# A minibinder against a bacterial macro domain

The starting design is a 91-residue minibinder that lays its β-strands across helices and loops of its target, a bacterial macro domain-containing protein.

Target sequence: MIRYIEKGDIFRIDGVSSYAHGCNCAGAMGKGIAVQFKSKYPDMYLEYKQLCKENKFCPGDVFDYDYGNGHIYNLGTQATWRTRAKIEYIEKALIQMLELASGDNVTAIALPAIGAGLGGLKWDDVKAIIETVSNDYPNVDLYVVETYQSE

Starting design: GRLEVLEDWEFRPIKQPDWREWSYMKGGESVFIDVDLDDGRVTEVIVFINMEDEEKVERVMREVVEFVRERFPDLTVEIFFEWNGRIYRRR

The two are predicted to dock like this:
Amino acid sequence: MIRYIEKGDIFRIDGVSSYAHGCNCAGAMGKGIAVQFKSKYPDMYLEYKQLCKENKFCPGDVFDYDYGNGHIYNLGTQATWRTRAKIEYIEKALIQMLELASGDNVTAIALPAIGAGLGGLKWDDVKAIIETVSNDYPNVDLYVVETYQSE
Amino acid sequence: GRLEVLEDWEFRPIKQPDWREWSYMKGGESVFIDVDLDDGRVTEVIVFINMEDEEKVERVMREVVEFVRERFPDLTVEIFFEWNGRIYRRR
């Protein structure tokens, strides 16, 4: 099931302690909501950076990080820090995330409007992909916050 | 040189064998300086500026150039700045 939230803080949705966001594969979290993930989970950021430098985090990949109270799914949606996101990368990463969620016993994930703002894609196109992929994974609820607003 | 805008930073540099980082975060503004190295030589410098004031951003860009060149005097690559969805290059 997908729930759309017009504005909100993905880190403060009741009953949701696992999150996803879009990442480049060059090892930089310097803009957009990625700054919040870097600030809140610095050990995750260091591991993500190392994976990128070793060419072990590529477009379409997911870096699944267990932070103790839940999981962060880092989705490889852009090849570099200055290239646009691609629908095919988002689709592949979303499928992998939902597969991983089953093994992680994660039943709810909050995410922003991945790929749309800084990623340069039309949100309606990304939203259609999220809906299509989610239909095959009915045991995972997605909380999609369309405009991130920290509290 | 000291970065006038960045003198109030509470963050410590992150030092790793293959990269260096410096961060400024205050009052909803941020600057991230990410330096990638290969065998001790800088291969890329990326700077993310999250500020709205264009005049302040121009000062920050100049100050970051001085900051980077002071620490890497043999720099052979341009410094890339990302601000407001645009890319700027400085030597």
């Amino acid at each position: 099931m997908i729930r759309y939230i017009e504005k909100g803080d993905i880190f403060r949705i009741d009953g949701v302690s696992s999150y996803a966001h879009g990442c480049n594969c060059a090892g930089a979290m310097g803009k957009g909501i990625a700054v919040q993930f870097k600030s809140k989970y610095p050990d995750m950021y260091l591991e993500y950076k190392q994976l990128c430098k070793e060419n072990k985090f590529c477009p379409g990949d997911v870096f699944d990080y267990d932070y103790g109270n839940g999981h962060i799914y880092n989705l490889g949606t852009q090849a570099t820090w200055r290239t646009r996101a691609k629908i095919e990368y988002i689709e592949k990463a979303l499928i992998q995330m939902l597969e991983l969620a089953s093994g992680d016993n994660v039943t709810a994930i909050a995410l922003p409007a991945i790929g749309a703002g800084l990623g340069g894609l039309k949100w309606d196109d990304v939203k259609a992909i999220i809906e299509t992929v989610s239909n095959d994974y009915p045991n995972v609820d997605l909380y999609v916050v369309e405009t991130y607003q920290s509290e | 040189g000291r970065l006038e805008v960045l003198e109030d930073w509470e963050f410590r540099p992150i030092k790793q064998p293959d990269w260096r980082e410096w961060s400024y975060m205050k009052g909803g503004e941020s600057v991230f300086i990410d330096v990638d190295l290969d065998d001790g030589r800088v291969t890329e410098v990326i700077v993310f500026i999250n500020m709205e004031d264009e005049e302040k951003v121009e000062r920050v860009m100049r100050e970051v150039v001085e900051f980077v060149r002071e620490r890497f005097p043999d720099l052979t690559v341009e410094i890339f700045f990302e601000w407001n969805g645009r890319i700027y290059r400085r030597r």

The binder's Trp19, Glu21 and Asp36 face the target's helices, while its Phe48, Phe80 and Glu82 face the loops bearing target Lys31 and Trp81. All structures and binding changes here are computed, not measured in the lab. Each step mutates the parent, the best binder design so far.

## The loop-facing strand and its neighbours

Step 1. In which direction does Phe48→Ala, on strand 4, move binding?

Result: Sharply downward, in the prediction. Phe48 rests against target Ala28, Gly30, Lys31 and Trp81, whereas the alanine variant cannot be placed reliably on the target. A methyl group probably leaves too much of this space empty.

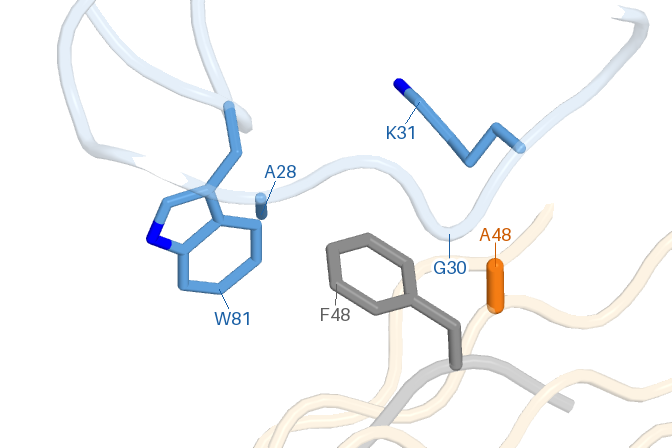
Phe48→Ala, with the old side chain in gray, the new one in orange, and target Ala28, Gly30, Lys31 and Trp81 in blue. Each close-up shows one of several predicted models, with close polar atoms joined by dashes; the discussion ignores those that don't recur across predictions.

Step 2. Does Met51→Ile, in a nearby binder loop, help, hurt or do neither?

Result: It helps predicted binding, and the variant becomes the parent. Neither residue keeps a contact with the target, and binder Asp34 loses its salt bridge to target Lys49. The contacts do not explain the gain.

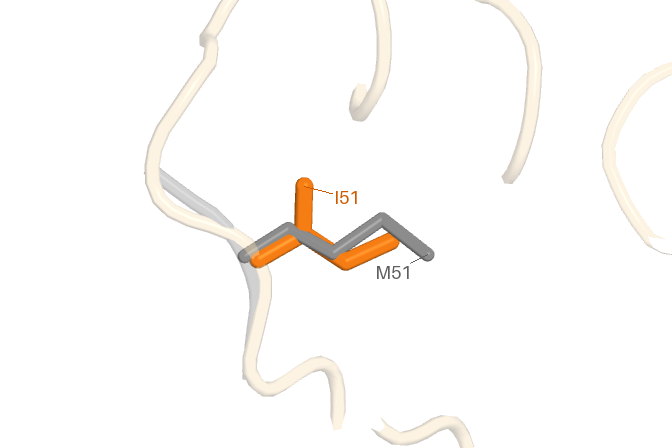
Met51→Ile, with no target residue near enough to draw.

Step 3. Is Phe48→Pro a favourable change?

Result: No, it is predicted to be highly unfavourable. The ring that lay against the target's loops is gone, and no dependable binding arrangement emerges. Proline also lacks a backbone NH and may distort the strand.

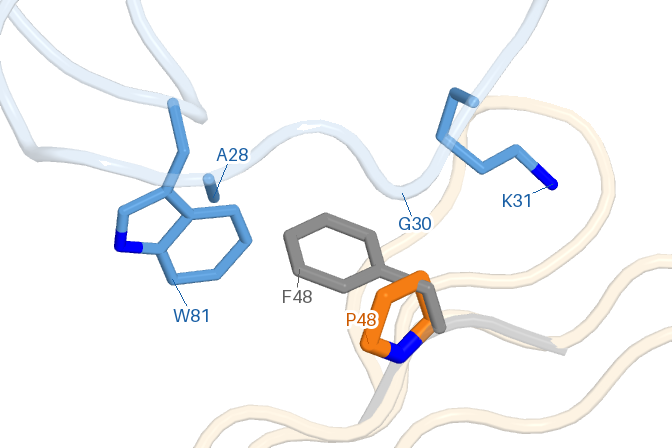
Phe48→Pro laid onto the parent's pose, with target Ala28, Gly30, Lys31 and Trp81.

## The target's helical face

Step 4. Where does Trp19→Tyr, on strand 2, rank against the parent?

Result: Far below it in predicted binding. Tryptophan spans target Tyr45, Leu46, Lys49 and Lys53, but tyrosine reaches only the lysines. The smaller ring apparently leaves the hydrophobic part of this helix uncovered.

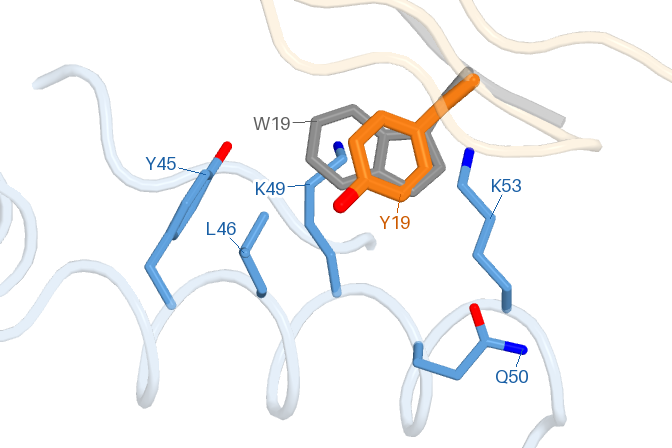
Trp19→Tyr beside target Tyr45, Leu46, Lys49, Gln50 and Lys53.

Step 5. Which way does binding go with Asp36→Ser, on strand 3?

Result: Modelled binding deteriorates greatly. Aspartate forms salt bridges with target Lys49 and Lys53, while serine offers just a hydrogen bond to Lys53. Binder Trp19 also loses touch with target Tyr45. Binder Asp34 regains its bridge to Lys49, but that seems a poor substitute for a charge between the lysines.

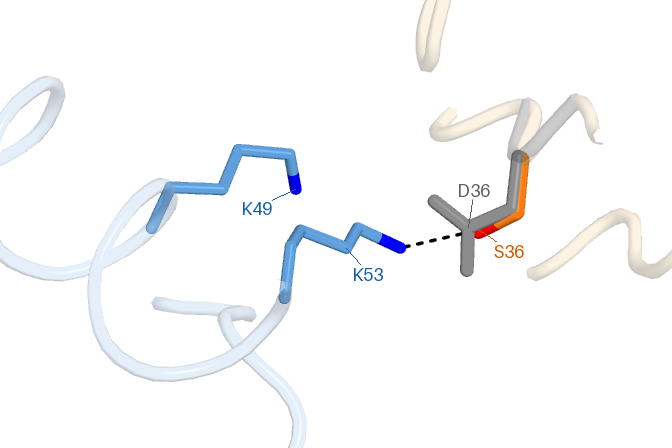
Asp36→Ser with target Lys49 and Lys53.

## Around the target's Trp81

Step 6. How would you rate Glu82→Ile, on strand 5: helpful, harmful or neutral?

Result: Very harmful to predicted binding. In the parent, Glu82 lies against target Lys31 and Trp81 and pairs with the lysine's charge. With isoleucine, the binder's placement becomes uncertain, plausibly because a hydrocarbon cannot replace that salt bridge.

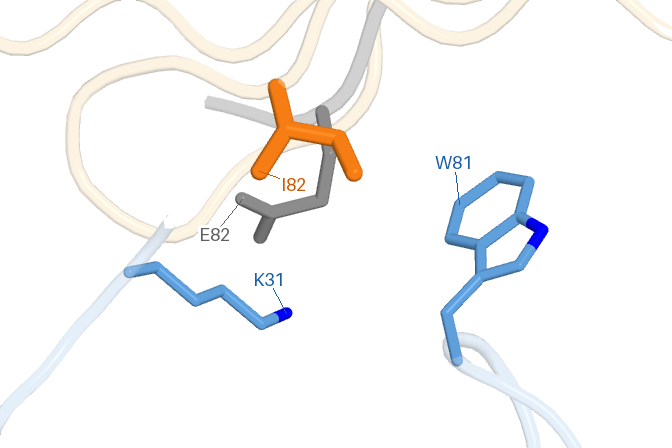
Glu82→Ile with target Lys31 and Trp81.

Step 7. Would you call Phe80→Leu, on the same strand, favourable?

Result: Yes, the prediction favours it, and it is carried forward. Leucine touches target Trp81 just as phenylalanine does, so an aromatic ring seems unnecessary here. Leucine may fit more comfortably, though the contacts show no difference.

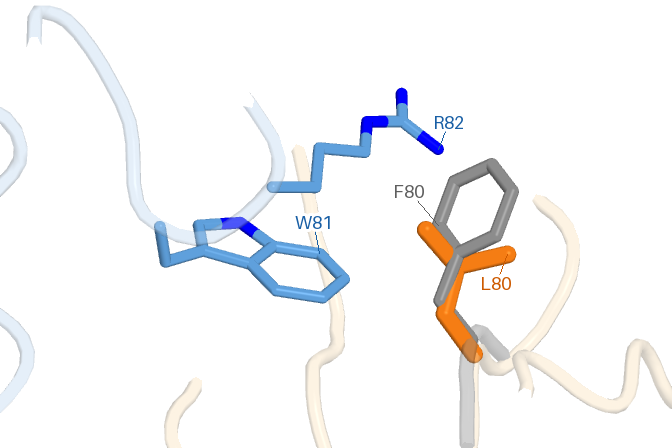
Phe80→Leu with target Trp81 and Arg82.

Step 8. How should Ile46→Ala/Glu58→Arg be ranked against the parent?

Result: Above it in computed binding, so both mutations stay. Position 46, on strand 4, still meets target Trp81, and position 58, on helix 1, has no lasting target contact before or after. Elsewhere, binder Leu37 gains a backbone hydrogen bond to target Lys53, while target Arg82 gains a salt bridge with binder Glu44 and contact with binder Leu80. The smaller alanine may let the sheet settle closer, but neither mutation is tested alone.

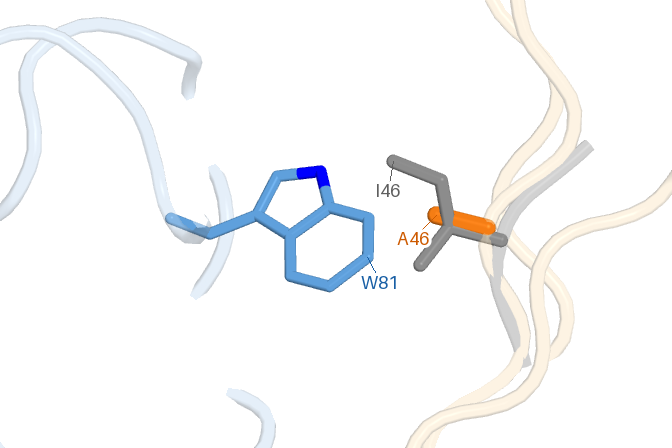
Ile46→Ala with target Trp81.

## Polar contacts and the binder's loops

Step 9. In which direction does Val5→Ala/Asp18→Asn, a pair of loop mutations, shift binding?

Result: Steeply downward, as modelled. Position 5 stays off the interface either way. Asp18 leans on target Lys53 and shares a backbone hydrogen bond with it, while asparagine holds no stable contact. The bond from binder Leu37 to Lys53 also goes, as does the bridge from binder Asp36 to target Lys49. New contacts, from binder Met25 to target Ser39 and binder Asp34 to Lys49, evidently do not compensate.

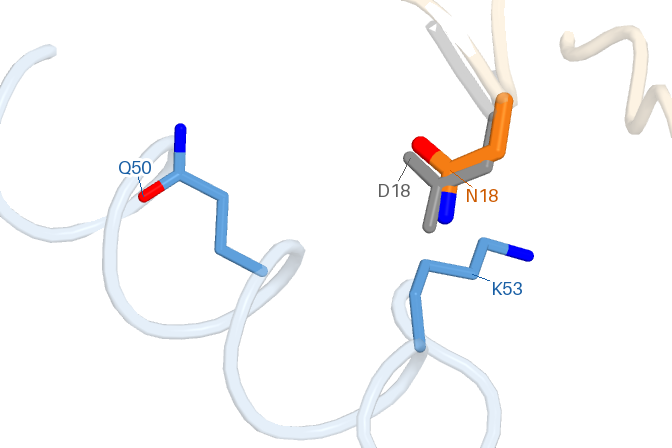
Asp18→Asn with target Gln50 and Lys53.

Step 10. Does Asp18→Asn/Arg86→Glu help, hurt or leave things level?

Result: It hurts predicted binding. Position 86, on strand 6, engages the target in neither form. Asn18 again lets go of target Lys53, as does binder Leu37, and target Lys49 again trades binder Asp36 for Asp34. The repeated pattern points to Asp18→Asn, though the accompanying mutations cannot be ruled out.

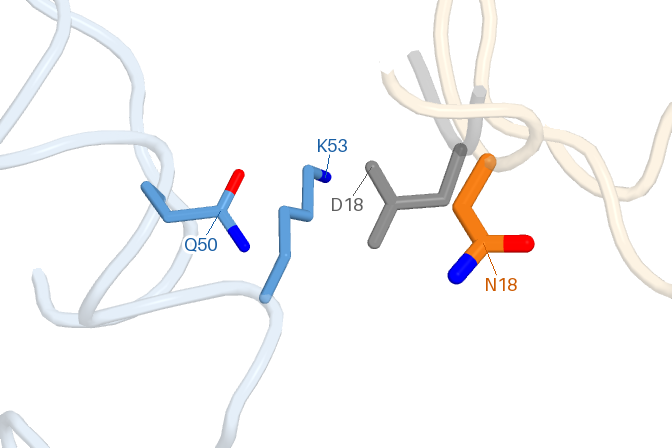
Asp18→Asn in this variant, with target Gln50 and Lys53.

Step 11. Could you say whether Glu21→Tyr/Asn50→Gln, on strands 2 and 4, is favourable?

Result: It is strongly unfavourable in the prediction. Glu21 forms a salt bridge with target Lys38 and a hydrogen bond with target Tyr45. Tyrosine touches and hydrogen-bonds to Lys38, but gives up the charge pair and Tyr45. Asn50 bonds to the backbone of target Gly30, whereas the longer glutamine merely grazes target Lys31 and Val35. Binder Phe48 also parts from Lys31. Either mutation, or both, could be responsible.

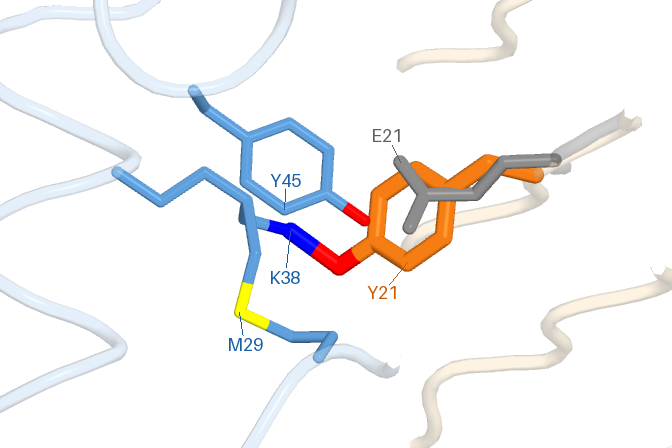
Glu21→Tyr with target Met29, Lys38 and Tyr45.

Step 12. Does the loop mutation Glu4→Lys rank above, below or level with the parent?

Result: Above it in predicted binding, and it joins the parent. Neither side chain holds on to the target, so the contacts offer no reason why this charge reversal helps.

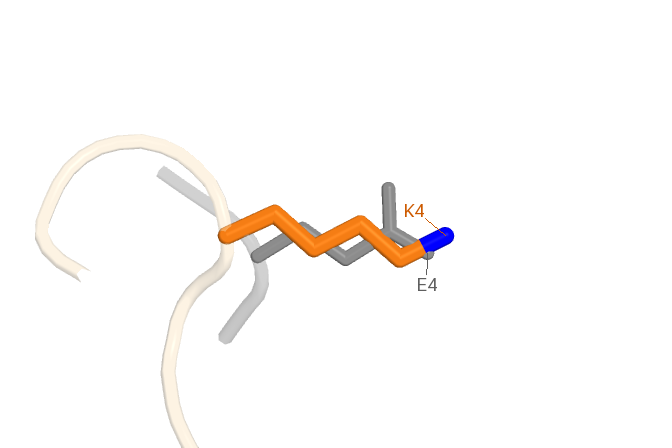
Glu4→Lys, with no target residue within drawing range.

## Between the target's Gly30 and Trp81

Step 13. Which way does Ala46→Leu/Phe48→Tyr take binding?

Result: Computed binding deteriorates markedly. Leu46 touches target Trp81 as alanine does, while Tyr48 keeps target Ala28, Gly30 and Lys31 but loses Trp81. Lys31 also loses a backbone hydrogen bond with binder Ile49 and its packing against binder Asn50, although binder Trp19 picks up target Lys53. Added bulk may crowd strand 4, but this step cannot divide the blame.

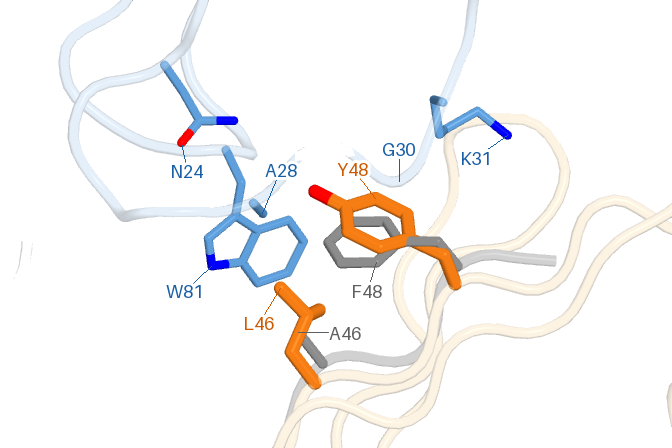
Ala46→Leu/Phe48→Tyr with target Asn24, Ala28, Gly30, Lys31 and Trp81.

## The binder's aromatic side chains

Step 14. On the present parent, is Trp19→Tyr helpful, harmful or neutral?

Result: Again very harmful, by prediction. Tryptophan here covers target Tyr45, Leu46 and Lys49, while tyrosine meets only Lys49 and Lys53. Binder Leu37 also loses its backbone bond to Lys53. Tyr45 and Leu46 slip from this position's reach in both backgrounds, which suggests that the breadth of the indole matters.

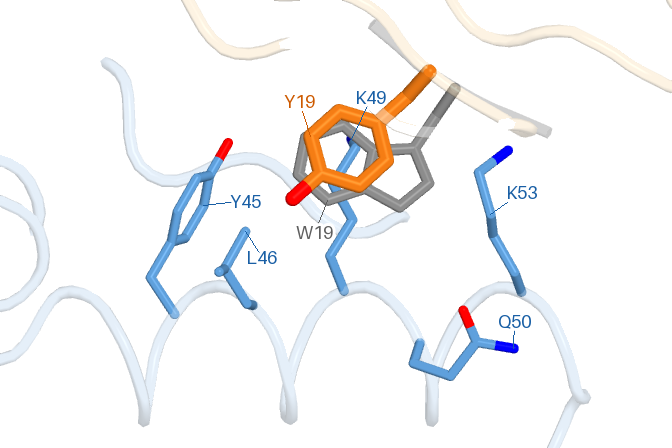
Trp19→Tyr with target Tyr45, Leu46, Lys49, Gln50 and Lys53.

Step 15. Is Phe48→Tyr favourable on its own?

Result: No, expected binding is far worse, even without Leu46. Tyrosine touches target Ala28, Gly30, Lys31 and Trp81, just as phenylalanine does, so the local contacts do not explain the drop. Farther away, binder Trp19 loses target Tyr45, and binder Asp34 regains target Lys49. Perhaps the hydroxyl is costly to bury and nudges the whole binder.

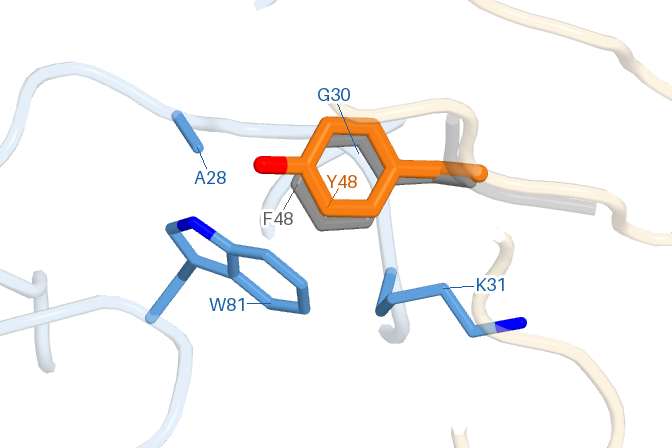
Phe48→Tyr with target Ala28, Gly30, Lys31 and Trp81.

## The whole interface

The best design is the one from step 12, carrying Glu4→Lys/Ile46→Ala/Met51→Ile/Glu58→Arg/Phe80→Leu. Its predicted binding is far better than that of the starting design, and its interface is modelled with confidence.

Final design: GRLKVLEDWEFRPIKQPDWREWSYMKGGESVFIDVDLDDGRVTEVAVFINIEDEEKVRRVMREVVEFVRERFPDLTVEILFEWNGRIYRRR

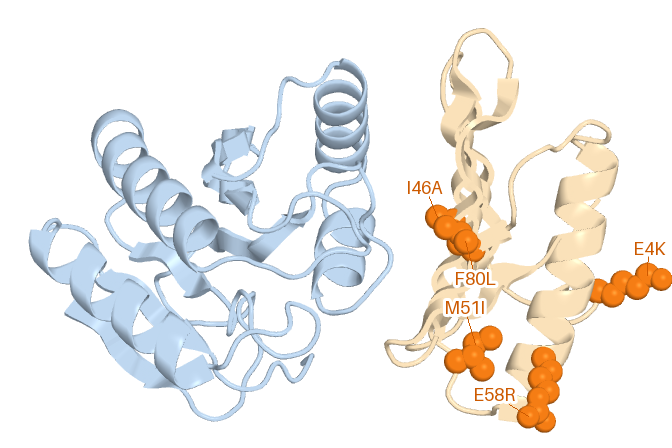
The final complex, with the target in pale blue, the binder in pale orange and the side chains that differ from the start as orange spheres.

So what does this target want from a binder? The predictions favour phenylalanine at binder position 48, between target Gly30 and Trp81, and tryptophan at 19, across target Tyr45 and Leu46. Around these anchors they favour acidic partners for the target's lysines: Asp36 for Lys49 and Lys53, and Glu82 for Lys31. Binder Asp18, Glu21 and Asn50 also seem worth keeping, though that evidence comes from paired mutations. Beside target Trp81, modest aliphatic side chains do well: leucine at binder position 80 and, less certainly, alanine at 46.

The predictions argue against alanine, proline or even tyrosine at binder position 48, tyrosine at 19, and removing the charge at 36 or 82. Nor do they reward every salt bridge, since the one from binder Asp34 to target Lys49 appears in several poorer variants and is absent from the best.